# Side-chain swaps in a minibinder against a RidA family protein

Target, a RidA family protein: MTHQAKFSMVDAAPTPVGPFSHAAEADGWVFLTGQMPTHPDDDNAPLPDGIAAQTRRVMDNLIIVLTGLGLTLDHVVSVRIFLTEFKRDYDAMNAVYRSYFAPKPLPARTCIGVTALARDALVEIDFVARRP

Starting minibinder: GEEEEEDEELLRILEEPANDPEARRRKVRELIRLFRRQGQPAAVQQLEAAERSGSPKFVEAVFQALVRMLREQ

All structures and outcomes below were computed rather than measured, with each sequence change judged by how its modelled interface ranked.

1. The swap P41H was predicted to improve binding. Proline, in the binder's third helix, had made no lasting contact, whereas histidine lay against A102 and P103 in a target loop, and binder A42 gained a contact with target D74. The longer reach of the imidazole ring probably extended the interface. This variant became the template, the best design so far and the basis for further swaps.

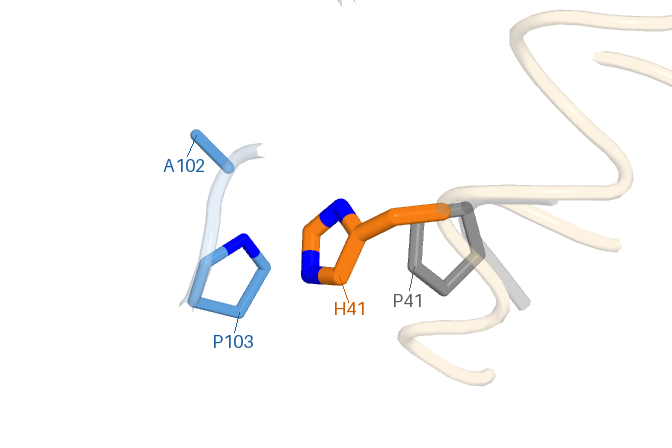
P41H beside target A102 and P103, with the old side chain in gray, the new one in orange and target residues in blue. Each close-up shows one of several predicted models, with close polar atoms joined by dashes; only those that persist from model to model count as bonds in the text.

2. With L70V, computed binding was essentially unchanged. Neither leucine nor valine at this site in the binder's fourth helix engaged the target, so the smaller side chain had no contact to lose. The template kept L70.

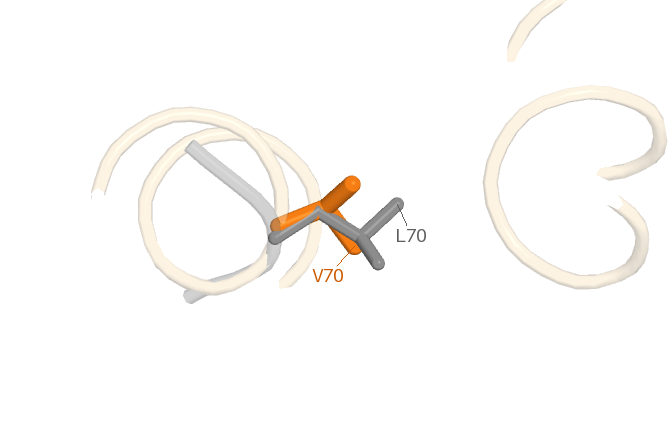
L70V, with no target residue close enough to be drawn.

3. Predicted affinity fell with A61H. In the fourth helix, alanine had only grazed target T67; histidine pressed against both T67 and target A12, while binder A42 lost its contact with target D74. The ring may have been too bulky for the space, shifting the binder at a cost elsewhere. Alanine was retained.

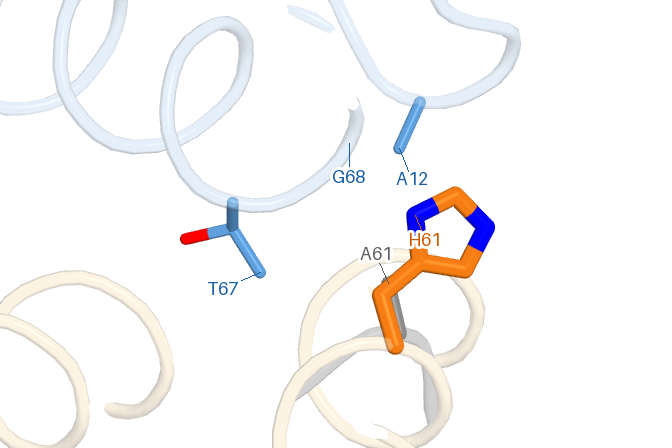
A61H with target A12, T67 and G68.

4. The Q45R variant ranked level with the template. Arginine, in the third helix, did what glutamine had done, resting against target L73 and Y100 and hydrogen-bonding to the backbone of target S99. One long polar side chain apparently stood in for another, and the swap was not adopted.

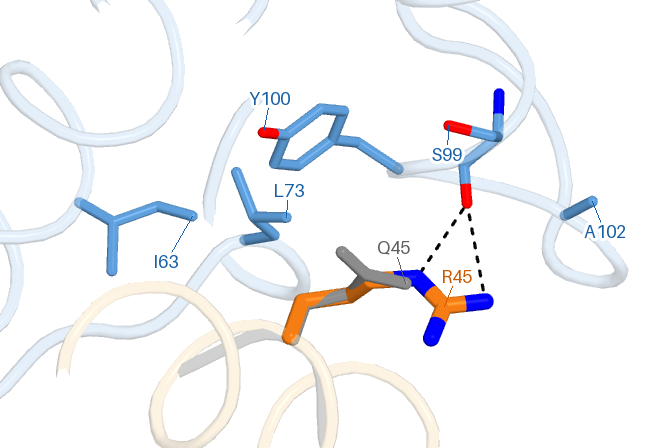
Q45R with target I63, L73, S99, Y100 and A102.

5. Q45A and R68M were made together, and computed binding went up. Alanine gave up the hydrogen bond to target S99 and only brushed target I63, L73 and Y100, while binder H41 lost touch with target P103. Position 68, in the fourth helix, engaged the target with neither residue. These contacts did not explain the gain, and this variant alone could not assign it to either swap. Both entered the template.

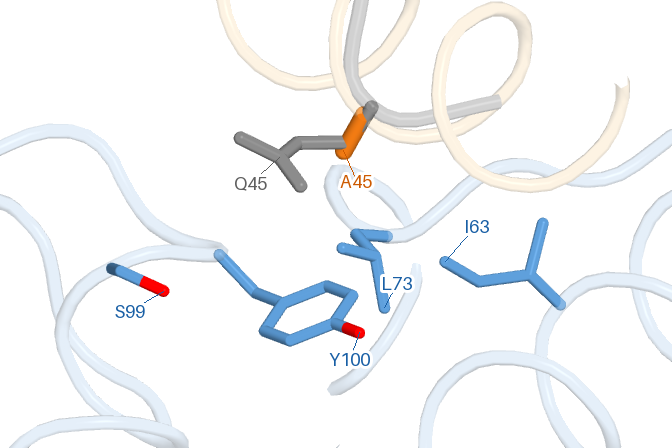
Q45A with target I63, L73, S99 and Y100.

6. The reversal A45Q was predicted to impair binding. Glutamine recovered its contacts with target L73 and Y100 and its hydrogen bond to the S99 backbone, and binder H41 again reached target P103. Because M68 stayed in place, this variant isolated alanine as the preferred residue in this template, despite its sparser contacts. Possibly the hydrogen bond did not repay the cost of confining a flexible polar side chain beside a largely nonpolar patch. A45 stayed.

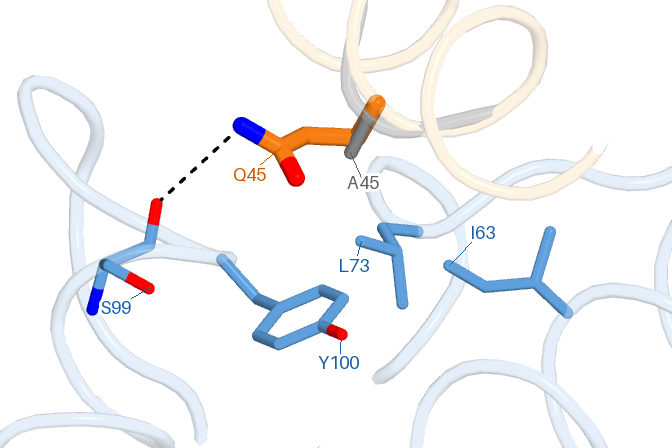
A45Q with target I63, L73, S99 and Y100.

7. Predicted affinity rose with F58V. Phenylalanine, in the fourth helix, had lain across I63, I64 and T67 on a target helix; valine kept I64 and met target A12 instead of the others. Binder H41 moved from target A102 to P103, and binder A42 from target D74 to T72. The compact hydrophobic side chain may have let the binder settle more comfortably against the target. V58 was carried forward.

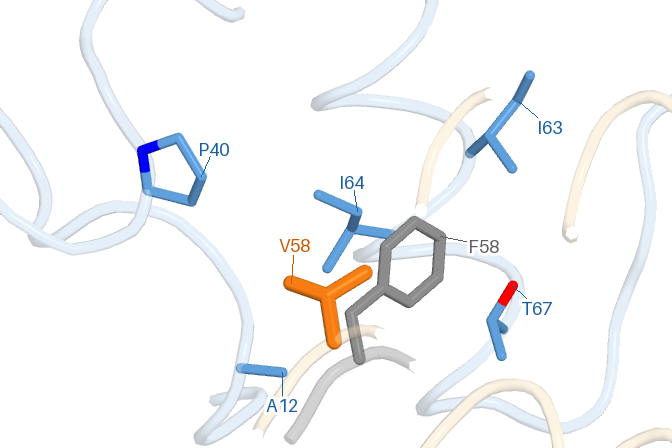
F58V with target A12, P40, I63, I64 and T67.

8. The variant combining A49M and K57R ranked worse. Methionine, in the third helix, kept alanine's contacts with target D60 and I63 and added I64. Arginine, in the fourth, stayed against target A12 but traded lysine's salt bridge with target D11 for one with target D41, holding D11 only through its backbone. Binder A42 slipped from target T72 back to D74. Crowding at 49 or the redirected charge at 57 could have been responsible, and neither swap was kept.

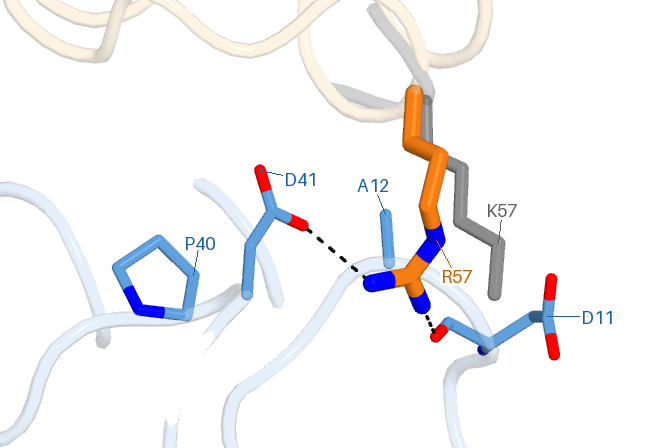
K57R with target D11, A12, P40 and D41.

9. M68E was predicted to be tolerated, with no clear gain or loss. Like the arginine and methionine before it, glutamate formed no persistent contact with the target, which suggested that charge mattered little at this binder position. The template retained methionine.

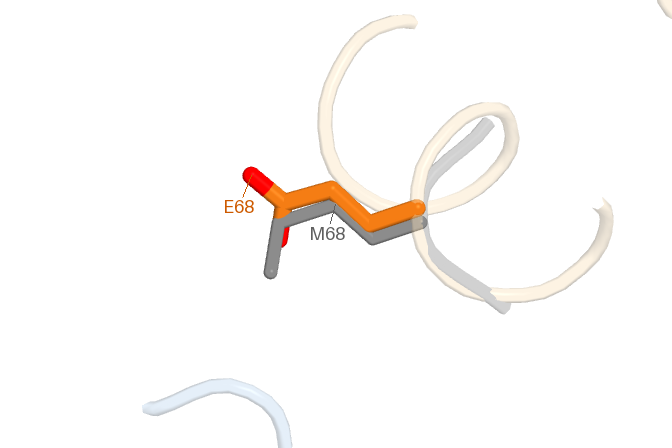
M68E, with no target residue near enough to be shown.

10. Pairing E3Q with A45Q left computed binding about where it was. Position 3, in the binder's first helix, was uninvolved in the interface before and after. Q45 replaced alanine's light contacts with target I63 and L73 by a hydrogen bond to the backbone of target Y100, and binder H41 lost target P103. Alanine's earlier advantage thus seemed to depend on context, unless E3Q offset a loss. The template was unchanged.

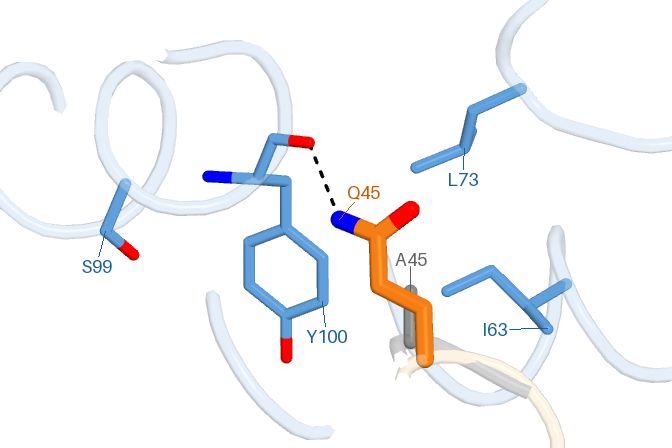
A45Q with target I63, L73, S99 and Y100.

11. R52L was predicted to be severely damaging, and the binder could no longer be placed on the target with confidence. From the third helix, arginine had formed a salt bridge with target D60, hydrogen-bonded to target Y100 and lain against target R56 despite their like charges. Leucine could supply neither the charge nor the hydrogen bond, so the swap probably removed a polar anchor. R52 was retained.

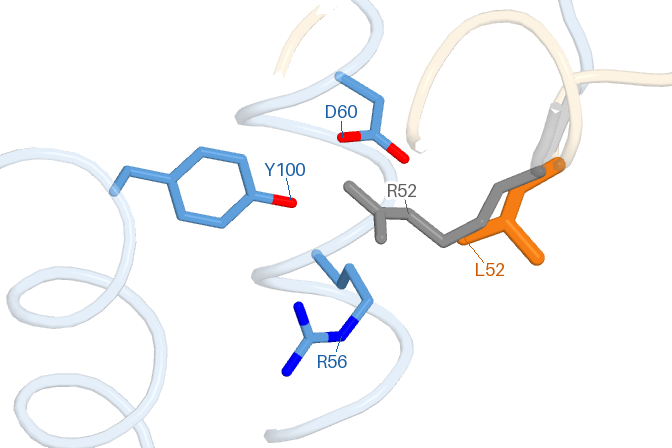
R52L, with the variant laid onto the earlier design's pose, beside target R56, D60 and Y100.

12. G54D made no appreciable difference to predicted affinity. Glycine, in the loop between the binder's third and fourth helices, had only skimmed target D41, and aspartate did the same. The two acids presumably stayed too loosely associated for repulsion to matter. Glycine remained in the template.

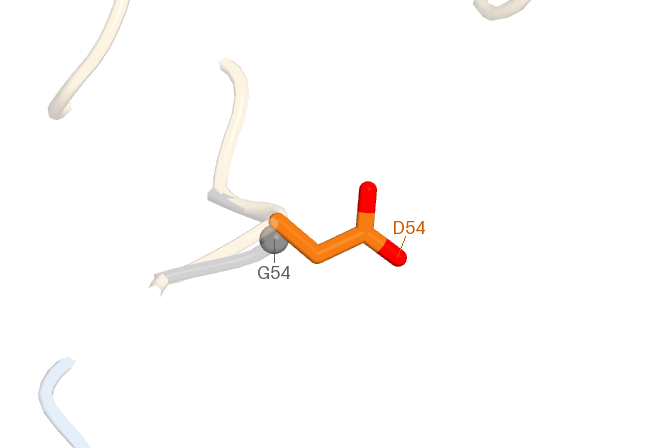
G54D, with no target residue within drawing range.

13. Computed binding went down when R12A was combined with A45Q. Binder position 12, in the first helix, had no regular contact with the target as arginine or alanine. Q45 again hydrogen-bonded to the backbone of target Y100, and binder K57 lost its salt bridge with target D11. That loss may have contributed, but it could not be traced to either swap alone. Both were dropped.

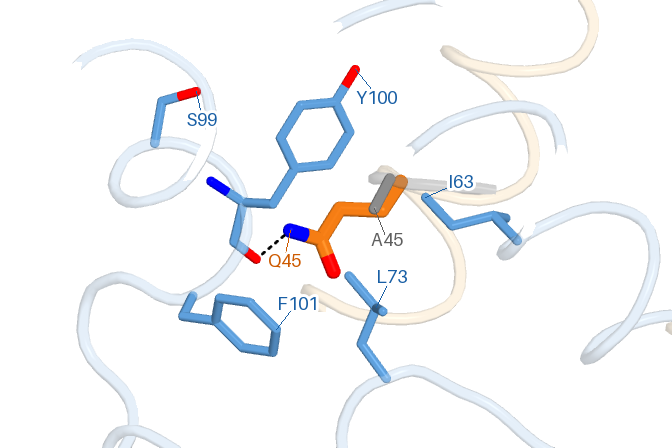
A45Q with target I63, L73, S99, Y100 and F101.

14. A45Q together with R52M was predicted to impair binding. Q45 bonded to the backbone of target Y100, while methionine lost arginine's salt bridge and hydrogen bond and merely brushed target R57 and D60. Binder H41 also parted from target P103, and binder Q46 from target I63. The decline fitted a need for arginine's polar head at 52, although A45Q may have shared in it. The template stood.

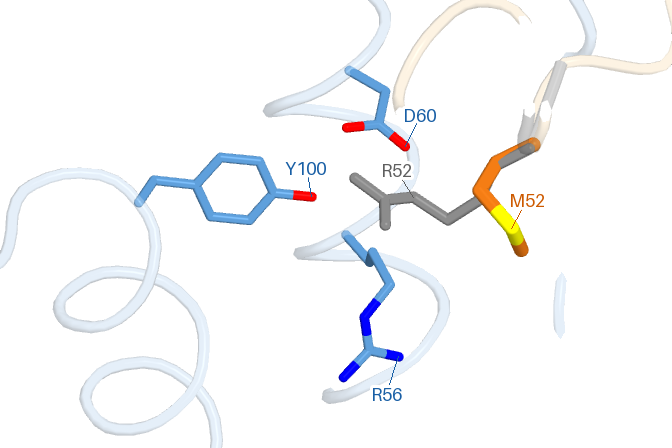
R52M with target R56, D60 and Y100.

15. With K57H, predicted affinity fell sharply, and the modelled complex had no reliable arrangement. Lysine had formed a salt bridge with D11 and rested against A12, both in a target loop. Histidine is shorter and mostly uncharged at neutral pH, so it was probably unable to maintain that pairing. K57 was kept.

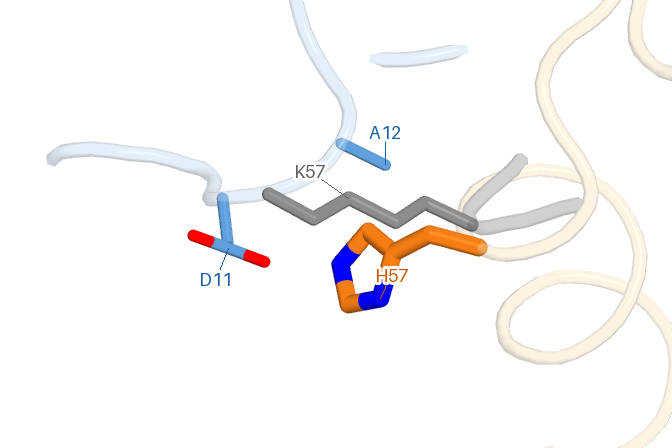
K57H, with the variant superimposed on the earlier design's pose, beside target D11 and A12.

16. The variant carrying Q46E and V62H ranked far worse, and it docked in a different pose. Glutamine, in the third helix, had leaned on target I63 and hydrogen-bonded to target T67; glutamate held no contact. In the fourth helix, valine had just grazed T67, whereas histidine hydrogen-bonded to target D60 and lay against I63. An added negative charge near an acidic surface or the bulk of the ring could have displaced the binder. Neither swap was adopted.

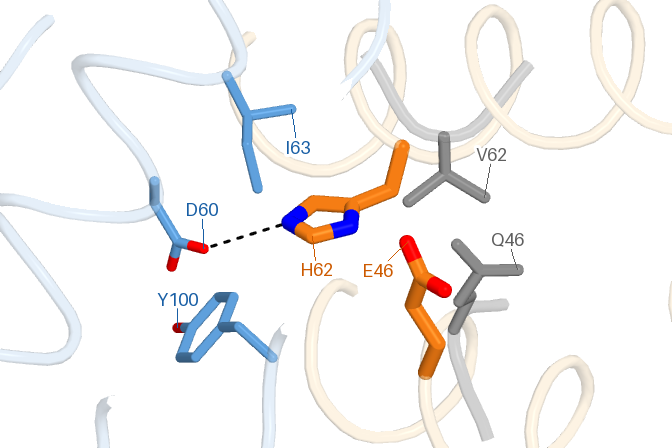
Q46E and V62H, with the old binder laid onto the new pose, beside target D60, I63 and Y100.

17. A42N was predicted to be neutral. Asparagine, in the third helix, preserved alanine's contact with target T72 and added hydrogen bonds to target T72, D74 and K104. Such bonds at the rim of an interface may do little more than replace bonds to water, which could explain the lack of gain. The template kept alanine.

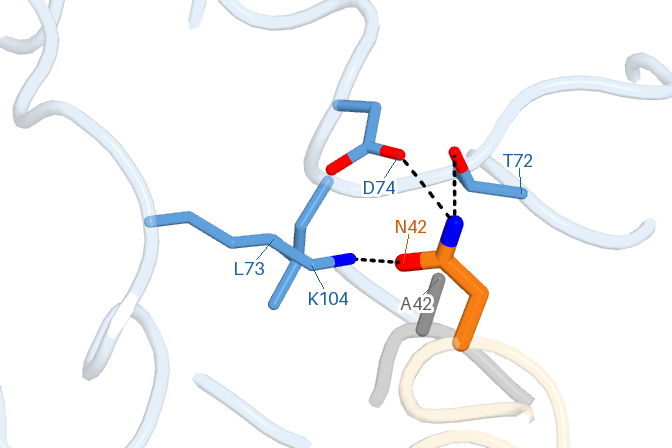
A42N with target T72, L73, D74 and K104.

18. Computed binding dropped steeply with A49V and R52S together. Valine kept the contacts with target D60 and I63 and reached I64, as methionine had. Serine scarcely met D60 and lost arginine's salt bridge and its hydrogen bond to target Y100, while binder Q46 lost target I63. The result agreed with the other replacements of R52, though crowding by valine could have added to it. Both swaps were discarded.

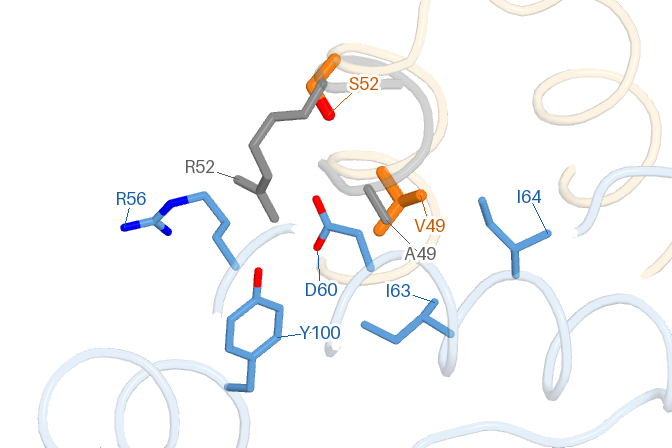
A49V and R52S with target R56, D60, I63, I64 and Y100.

The best design overall was variant 7, carrying P41H, Q45A, F58V and R68M. It ranked far better than the starting binder, and its interface was predicted with confidence.

Final minibinder: GEEEEEDEELLRILEEPANDPEARRRKVRELIRLFRRQGQHAAVAQLEAAERSGSPKVVEAVFQALVMMLREQ

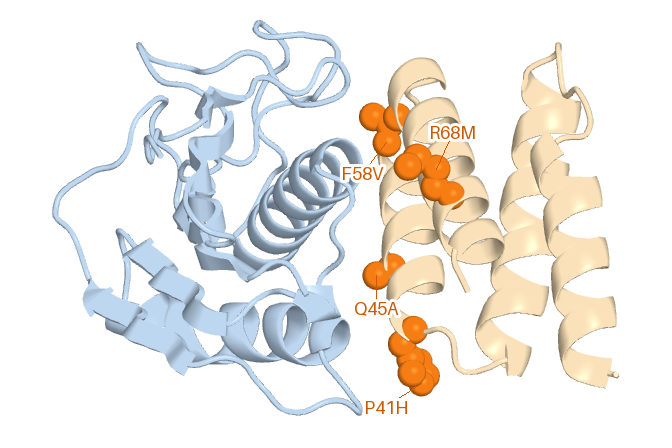
The whole final complex, with the target in pale blue, the binder in pale orange and the side chains that differ from the start as orange spheres.

Against this target, the predictions favored two long, positively charged binder side chains: R52, paired with target D60 and hydrogen-bonded to Y100, and K57, paired with target D11. Every variant that replaced either ranked worse, including the one with arginine at 57, although only R52L and K57H were tested singly. Polar support came from binder Q46, bonded to target T67, and binder S55, bonded to target D41.

Along the target helix bearing I63, I64 and T67, the predictions favored compact binder residues: valine over phenylalanine at 58, alanine over histidine at 61 and, less consistently, alanine over glutamine at 45. Larger residues at 49, and glutamate at 46 with histidine at 62, appeared only in paired swaps that ranked worse, so they warranted caution. At the edge, histidine was preferred to proline at 41, where it reached target P103, while the swaps at 42, 54, 68 and 70 made little difference on their own. The main things to avoid were losing either salt bridge and adding bulk against the central target helix, since extra contacts alone did not ensure better predicted binding.